# Sequence edits to a nanobody designed against a DUF551 domain-containing protein

Target, a DUF551 domain-containing protein (possibly a single domain of it): MTTDWKSVNDEMPEVGQRVEFFFAPKPDFIIEDTGIFQGYYVDEDGKEWKDMHIFTGDSGGWLTGDVTHWKPLQQKGK

Starting nanobody (VHH), the binder: QVQLVESGGGSVQAGGSLRLSCAASGNTSIIKTMGWFRQGPGKEREGVASINRRIGRTYYTDSVKGRFTISQDNAKNTIYLQMNSLKPEDTAMYFCAGAQFPSPEYIGPELWDYWGRGTQVTVSS

Predicted starting complex, target first:
Amino acid sequence: MTTDWKSVNDEMPEVGQRVEFFFAPKPDFIIEDTGIFQGYYVDEDGKEWKDMHIFTGDSGGWLTGDVTHWKPLQQKGK
Amino acid sequence: QVQLVESGGGSVQAGGSLRLSCAASGNTSIIKTMGWFRQGPGKEREGVASINRRIGRTYYTDSVKGRFTISQDNAKNTIYLQMNSLKPEDTAMYFCAGAQFPSPEYIGPELWDYWGRGTQVTVSS
């Protein structure tokens, strides 16, 4: 796990990059999914919130500040 | 120790309005998202509306969009649900809930740790 996973505190993917990611919405509950890094939340005043990183999951949902770890999607295809 | 206390439920004729309130107390700093769920007779509990407490981003289930508005007053640790154009199918027990994750779109009830006792909303035709 730790050798392949990148922390959102250390490194972020490129906007539009397909990734595998996980987070823990509560202490003993891990959600893992694949999806796309969409960038950061920008408020009405134009302020970018870099800790509010947006991932859209293939299983649905817009994760805004939830994801803790990610890695490039390793499912290879053409 | 978190307590959520709902108020504002009641009976109203179709087309009417109600405003629900939920006051949070205790160790509220761990709650990043608050929201409203409802459970009608014979149905599973479903998410209705939710709000991120820090940035105010909201989510609404499709059946209430344009009719319900969630809002918050963080100085009072309180969220509100303004319910307009009420329909008989909105009849349900409404629950306030709190979660430790920031994204309001995660409305699965199993992901939410803190729950109020509920307030009944009844809409008659």

Numbering is sequential along each chain. The target site comprises Phe23, Ile31, Trp62, Leu63 and Thr64 in strands, and Pro25, Lys26, Pro27, Phe29, Tyr41, Trp49, Asp51, Met52, Gly65 and Asp66 in loops.

All structures and outcomes here are computational predictions, not measurements. Each trial edits the current lead and is compared with it. The first lead is the starting nanobody, which the model cannot place reliably on the target.

## Trial 1: E105N

Per the model, E105N in CDR3 probably leaves recognition of the target about the same. The neutral amide of Asn105 rests against the target's Gly61 and Trp62, but this contact brings no evident advantage. The edit is not kept.

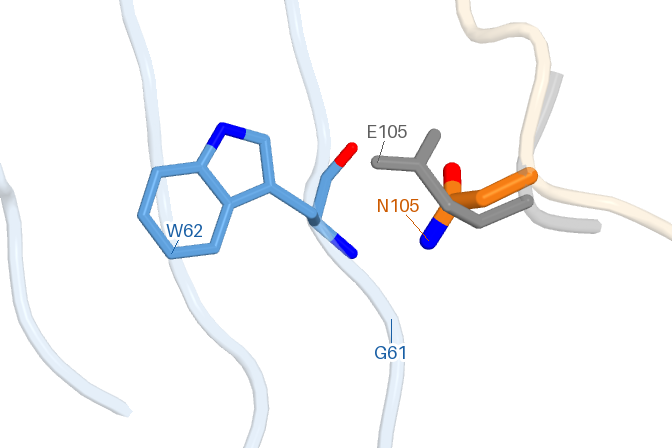
E105N beside target Gly61 and Trp62, with the old side chain gray, the new one orange and target residues blue. Each close-up shows one of several predicted models, with close polar atoms joined by dashes; the text counts only contacts that most of the models share.

## Trial 2: R54H, F101H, E105L

Introduced together, R54H in CDR2 and F101H and E105L in CDR3 give a predicted affinity that is compromised. They remove charges at 54 and 105 and make 101 more polar. With neither design reliably docked, contacts cannot explain the loss, and the edits are dropped.

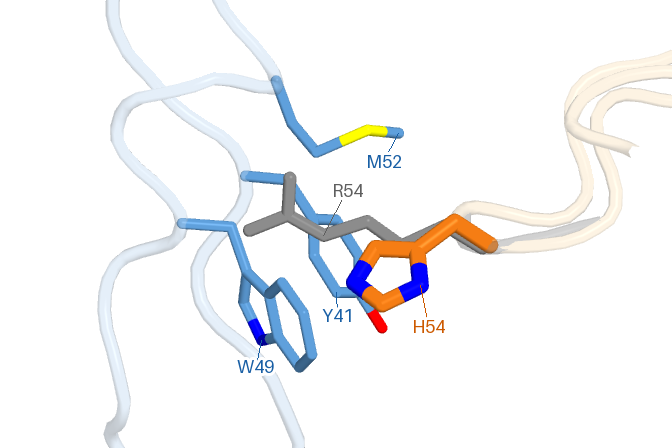
R54H with target Tyr41, Trp49 and Met52, the old binder laid onto the new pose.

## Trial 3: P102E, S103A, Y106H

As for P102E, S103A and Y106H in CDR3, the binder is expected to end up binding about as well as before. Exchanging a proline for an acid, removing a hydroxyl and shrinking an aromatic ring leave its placement uncertain. The current lead stands.

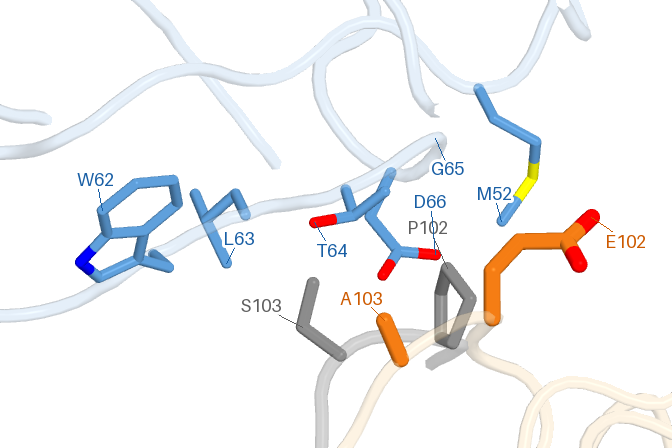
P102E and S103A with target Met52 and Trp62 through Asp66.

## Trial 4: E110V

Applied to this binder, E110V in CDR3 is predicted to be neutral for binding. Val110 hydrogen-bonds to the target's Lys26 through its own backbone, an interaction that needs no particular side chain. The edit is set aside.

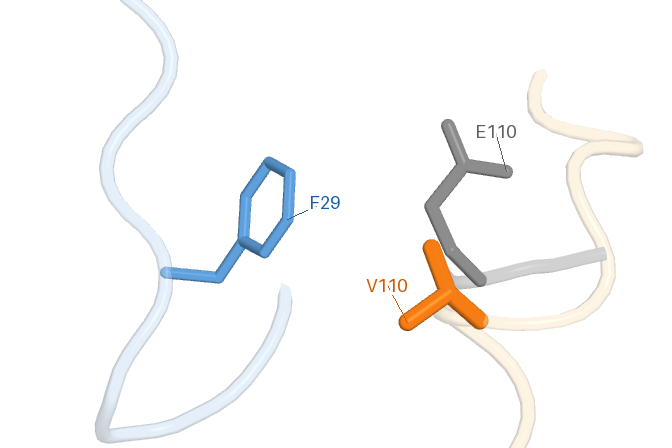
E110V with target Phe29.

## Trial 5: Q100M

According to the model, Q100M in CDR3 probably makes little difference to recognition. The nonpolar Met100 only grazes the target's Pro25, perhaps burying too little surface to matter. Gln100 stays.

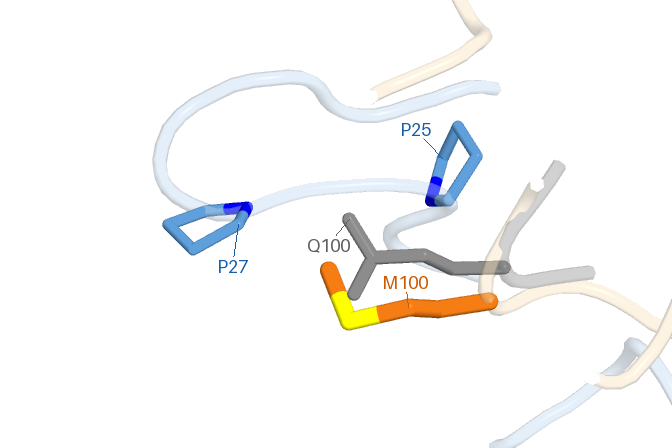
Q100M with target Pro25 and Pro27.

## Trial 6: N52D, R54I, S103T

Introduced into the binder, N52D and R54I in CDR2 and S103T in CDR3 lower the computed affinity. CDR2 becomes more negative and position 103 gains a methyl group, but no dependable binding geometry shows which change matters. All are discarded.

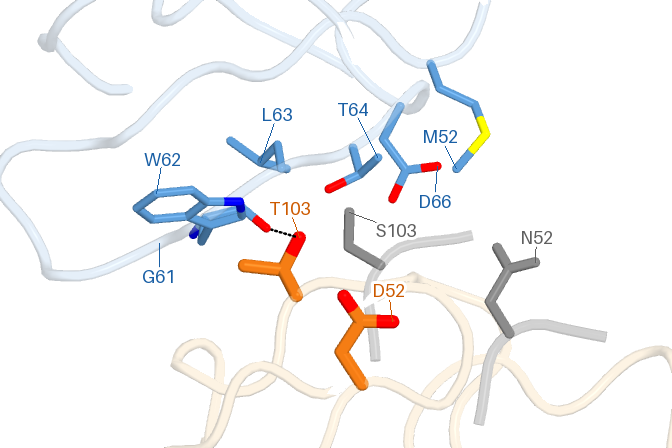
S103T and N52D with target Met52, Gly61 through Thr64, and Asp66.

## Trial 7: D113G

With D113G in CDR3, the binder is modelled as binding much as before. Removing the acidic side chain leaves the docking unresolved, so there are no contacts to interpret. The edit is not adopted.

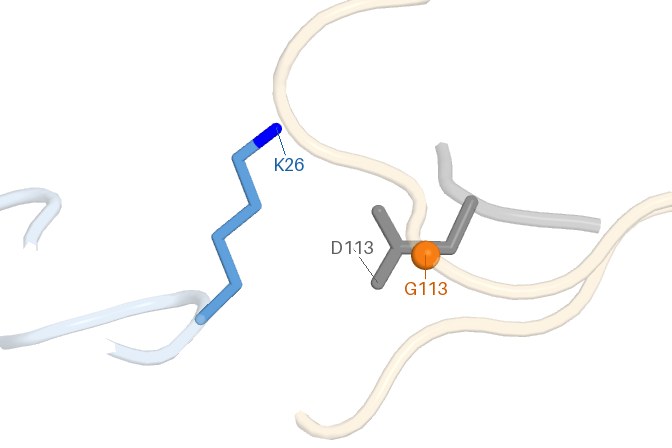
D113G with target Lys26.

## Trial 8: P102K

P102K in CDR3 is predicted to be beneficial for binding. The binder now takes a defined position, with Lys102 lying against the target's Met52 and Gly65. Its side chain hydrogen-bonds to the backbone of Gly65, and its own backbone bonds to Asp66.

Lysine supplies a backbone NH, which proline lacks, and a long side chain with a hydrogen-bond donor at its tip. Both plausibly help anchor CDR3. Glutamate also supplies the NH but gave no gain alongside other edits in trial 3, so the side chain may matter. This variant becomes the current lead.

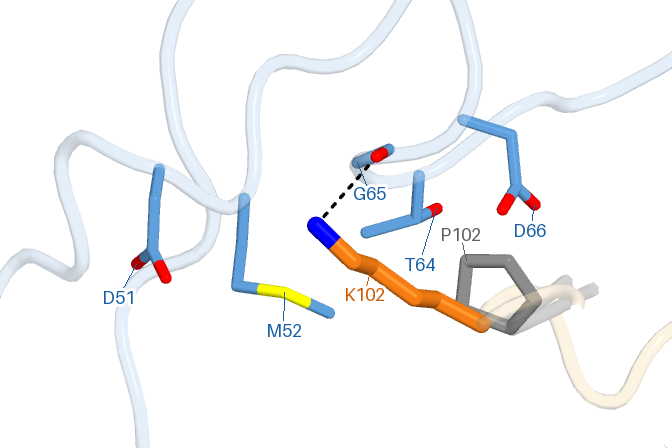
P102K with target Asp51, Met52, Thr64, Gly65 and Asp66.

## Trial 9: L111V

Per the model, L111V in CDR3 probably leaves recognition intact. Leu111 contacts the target's Phe29, whereas Val111 contacts both Pro25 and Phe29, and the binder's Glu110 now also meets Phe29. This nonpolar patch seems to accept either aliphatic residue. The current lead is unchanged.

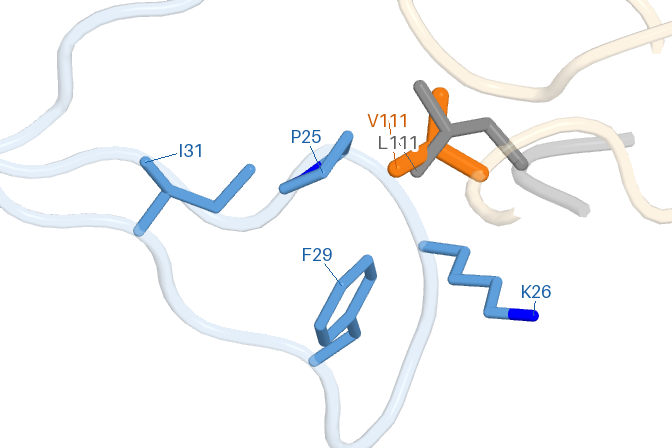
L111V with target Pro25, Lys26, Phe29 and Ile31.

## Trial 10: Y106L

Introduced into CDR3, Y106L gives an improved predicted affinity. Tyr106 sits against the target's Phe23, Ile31 and Leu63, and Leu106 keeps Phe23 and Leu63 while giving up Ile31. A compact side chain without a hydroxyl may suit this hydrophobic strand surface better, despite its shorter reach. The edit joins P102K in the current lead.

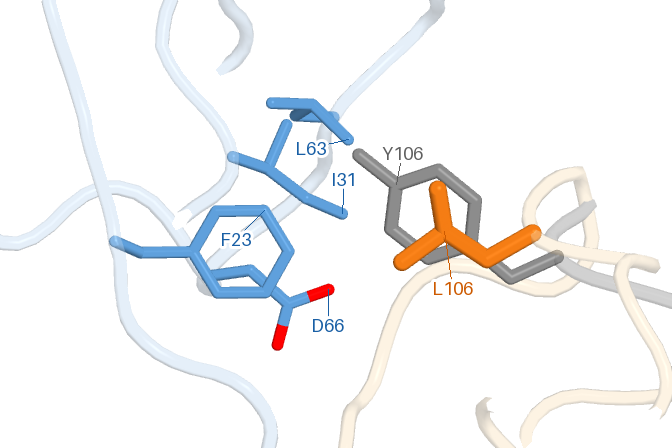
Y106L with target Phe23, Ile31, Leu63 and Asp66.

## Trial 11: K102R, L106Y, G108P

As for K102R, L106Y and G108P in CDR3, the binder ends up binding far worse in the model. Arg102 retains the lysine's contacts and adds a hydrogen bond to the backbone of the target's Asp51. Pro108 meets target Phe29, where glycine had no stable contact. Tyr106, however, loses leucine's hold on target Phe23 and Leu63 and finds no steady replacement.

Tyrosine did reach this surface earlier, so the rigid proline may be reshaping the loop, although the edits' effects cannot be separated. None is kept.

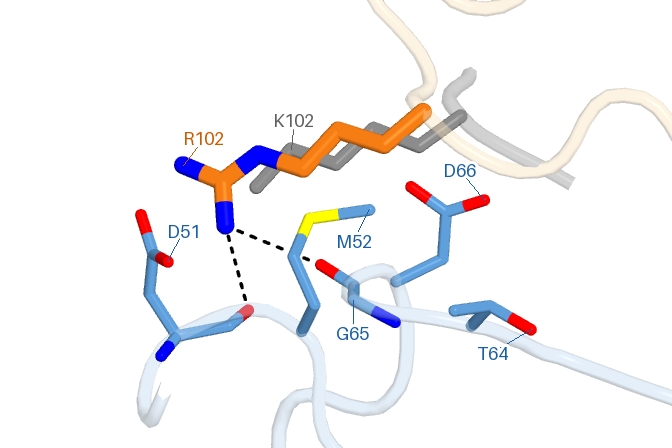
K102R with target Asp51, Met52, Thr64, Gly65 and Asp66.

## Trial 12: E105T

Applied to this binder, E105T in CDR3 is predicted to be strongly detrimental. Glu105 lies against the target's Trp62, but Thr105 makes no lasting contact, and the neighboring Leu106 loses target Leu63. Short, β-branched threonine may miss the indole ring and disturb the loop. Asparagine reached Trp62 in trial 1, on a different lead, so charge may not be the deciding feature. Glu105 stays.

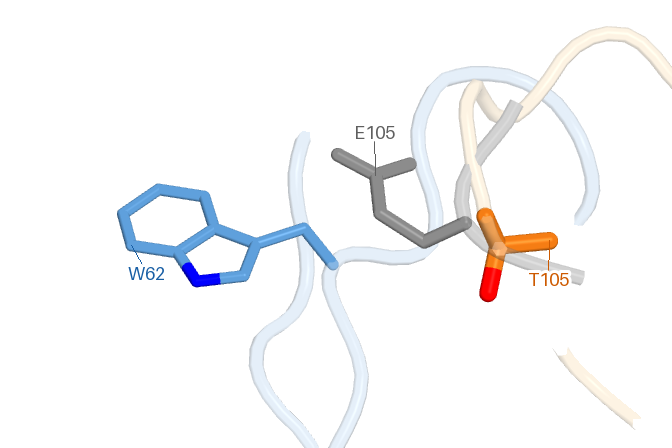
E105T with target Trp62.

## Trial 13: S103K

The model indicates that S103K in CDR3 probably impairs recognition severely. Ser103 touches the target's Leu63, hydrogen-bonds to the backbone of Thr64, and bonds to Asp66 through both side chain and backbone. With Lys103, the binder can no longer be placed reliably. Lysine could in principle pair with Asp66, but is probably too long for this close-fitting network. The edit is rejected.

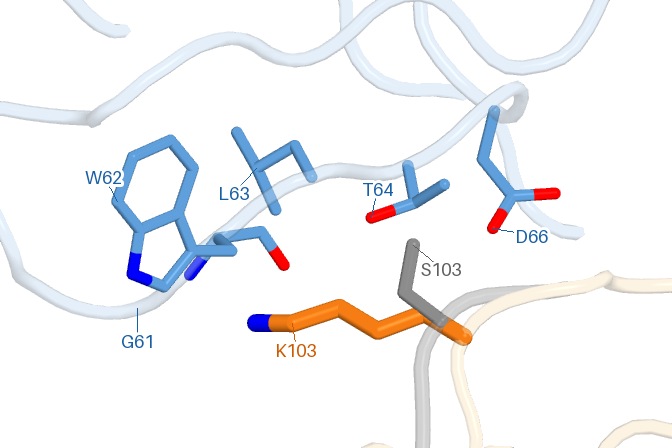
S103K with target Gly61 through Thr64 and Asp66.

## Trial 14: I55F, L111V, D113M

Introduced together, I55F in CDR2 and L111V and D113M in CDR3 raise the computed affinity. Phe55 meets the same target residues as isoleucine, namely Tyr41, Trp49 and Met52, and its ring may fill this aromatic-rich patch more fully. Val111, like leucine here, contacts target Pro25 and Phe29. Position 113 trades a salt bridge with target Lys26 for methionine's nonpolar contact with Pro27. Elsewhere, the binder's Arg57 loses target Trp62.

L111V alone was neutral on an earlier lead, which points toward the other edits without crediting either. All three enter the current lead.

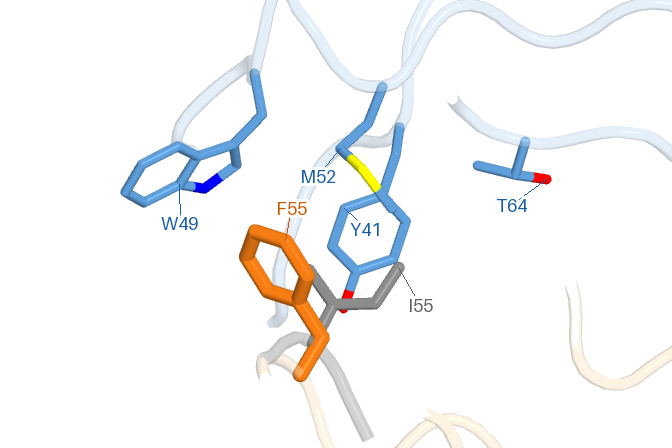
I55F with target Tyr41, Trp49, Met52 and Thr64.

## Trial 15: R57Y, S103P, E110Y

With R57Y in CDR2 and S103P and E110Y in CDR3, the binder is expected to bind far worse. In the current lead, Arg57 contacts the target's Tyr41, Ser103 bonds to Thr64 and Asp66, and Glu110 engages Lys26 and Phe29. The variant has no trustworthy placement. Proline lacks serine's hydroxyl and backbone NH, making it a plausible cause, though the tyrosines may contribute. The edits are dropped.

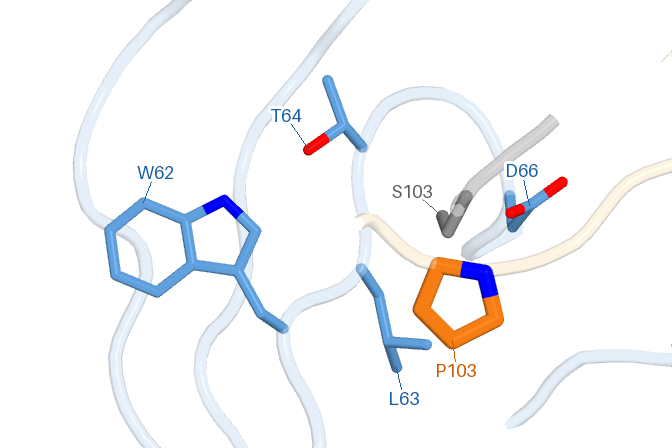
S103P with target Trp62, Leu63, Thr64 and Asp66, the variant laid onto the earlier design's pose.

## Trial 16: R54H, S103Y, E110G

R54H in CDR2, combined with S103Y and E110G in CDR3, is predicted to be highly detrimental. Arg54 rests on the target's Trp49 and forms a salt bridge with Asp51, which the shorter, mostly neutral histidine is unlikely to reproduce. Tyrosine may crowd the Ser103 site, and glycine removes the side chain beside target Phe29. The docking again becomes uncertain, with no single edit identifiable as the cause. The current lead stands.

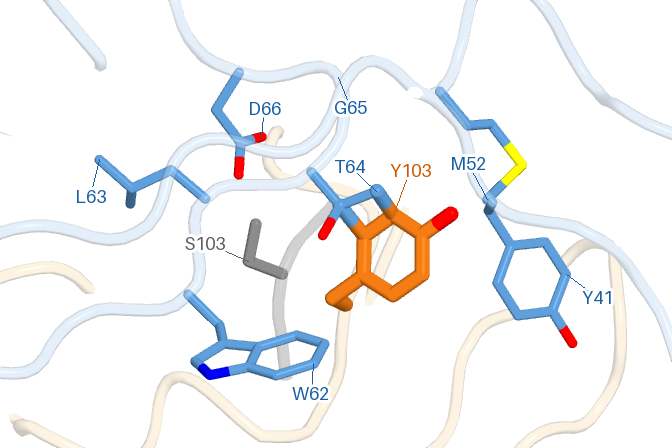
S103Y with target Tyr41, Met52 and Trp62 through Asp66.

## Trial 17: K102Y, E110L, V111F

Per the model, K102Y, E110L and V111F in CDR3 probably weaken recognition greatly. Tyr102 contacts the target's Met52, Gly65 and Asp66 and keeps the backbone bond to Asp66, but loses lysine's hydrogen bond to Gly65. Leu110 keeps its backbone bond to target Lys26 but leaves Phe29. Phe111 adds target Ile31 to Pro25 and Phe29. The extra nonpolar contact apparently fails to offset the lost interactions or the added bulk. None is carried forward.

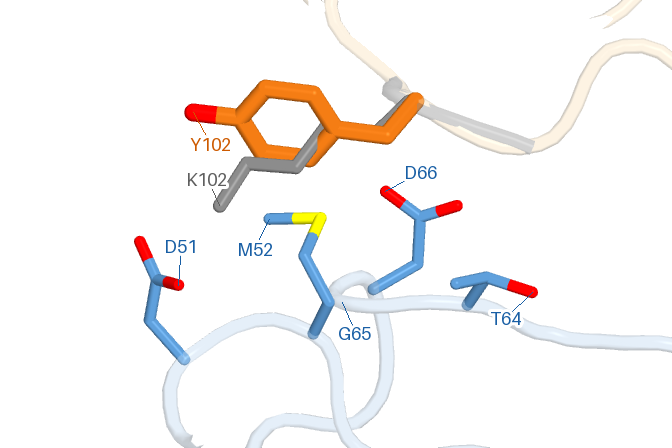
K102Y with target Asp51, Met52, Thr64, Gly65 and Asp66.

## Final design and preferences of the target

The best design comes from trial 14 and carries I55F, P102K, Y106L, L111V and D113M. It is predicted to bind far better than the starting nanobody, with a confidently modelled interface.

Final sequence: QVQLVESGGGSVQAGGSLRLSCAASGNTSIIKTMGWFRQGPGKEREGVASINRRFGRTYYTDSVKGRFTISQDNAKNTIYLQMNSLKPEDTAMYFCAGAQFKSPELIGPEVWMYWGRGTQVTVSS

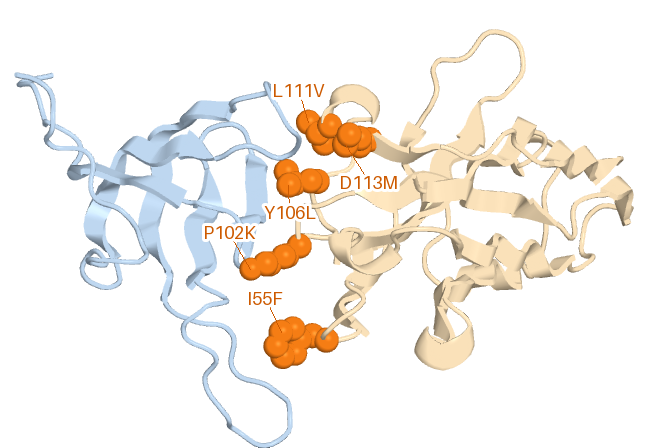
The whole final complex, target pale blue and binder pale orange, with side chains that differ from the start as orange spheres.

The predictions favor a polar anchor in CDR3: a long hydrogen-bond donor, lysine, at 102 and a small hydroxyl, serine, at 103, together engaging the target's Thr64, Gly65 and Asp66. Beside it, they favor glutamate at 105 against target Trp62 and a compact hydrophobe, leucine, at 106 against Phe23 and Leu63.

With less support from individual edits, the preferred design covers the target's Pro25–Phe29 loop with Phe101, Glu110, Val111 and Met113. In CDR2, it sets aromatic Phe55 against target Tyr41, Trp49 and Met52, flanked by Arg54 pairing with Asp51 and Arg57 on Tyr41.

The predictions disfavor proline at 102, lysine at 103 and threonine at 105. Proline or tyrosine at 103 and other replacements for Lys102, Glu110 or Arg54 in the docked binder are also suspect, though tested only in combination. Added contacts alone do not ensure better predicted binding.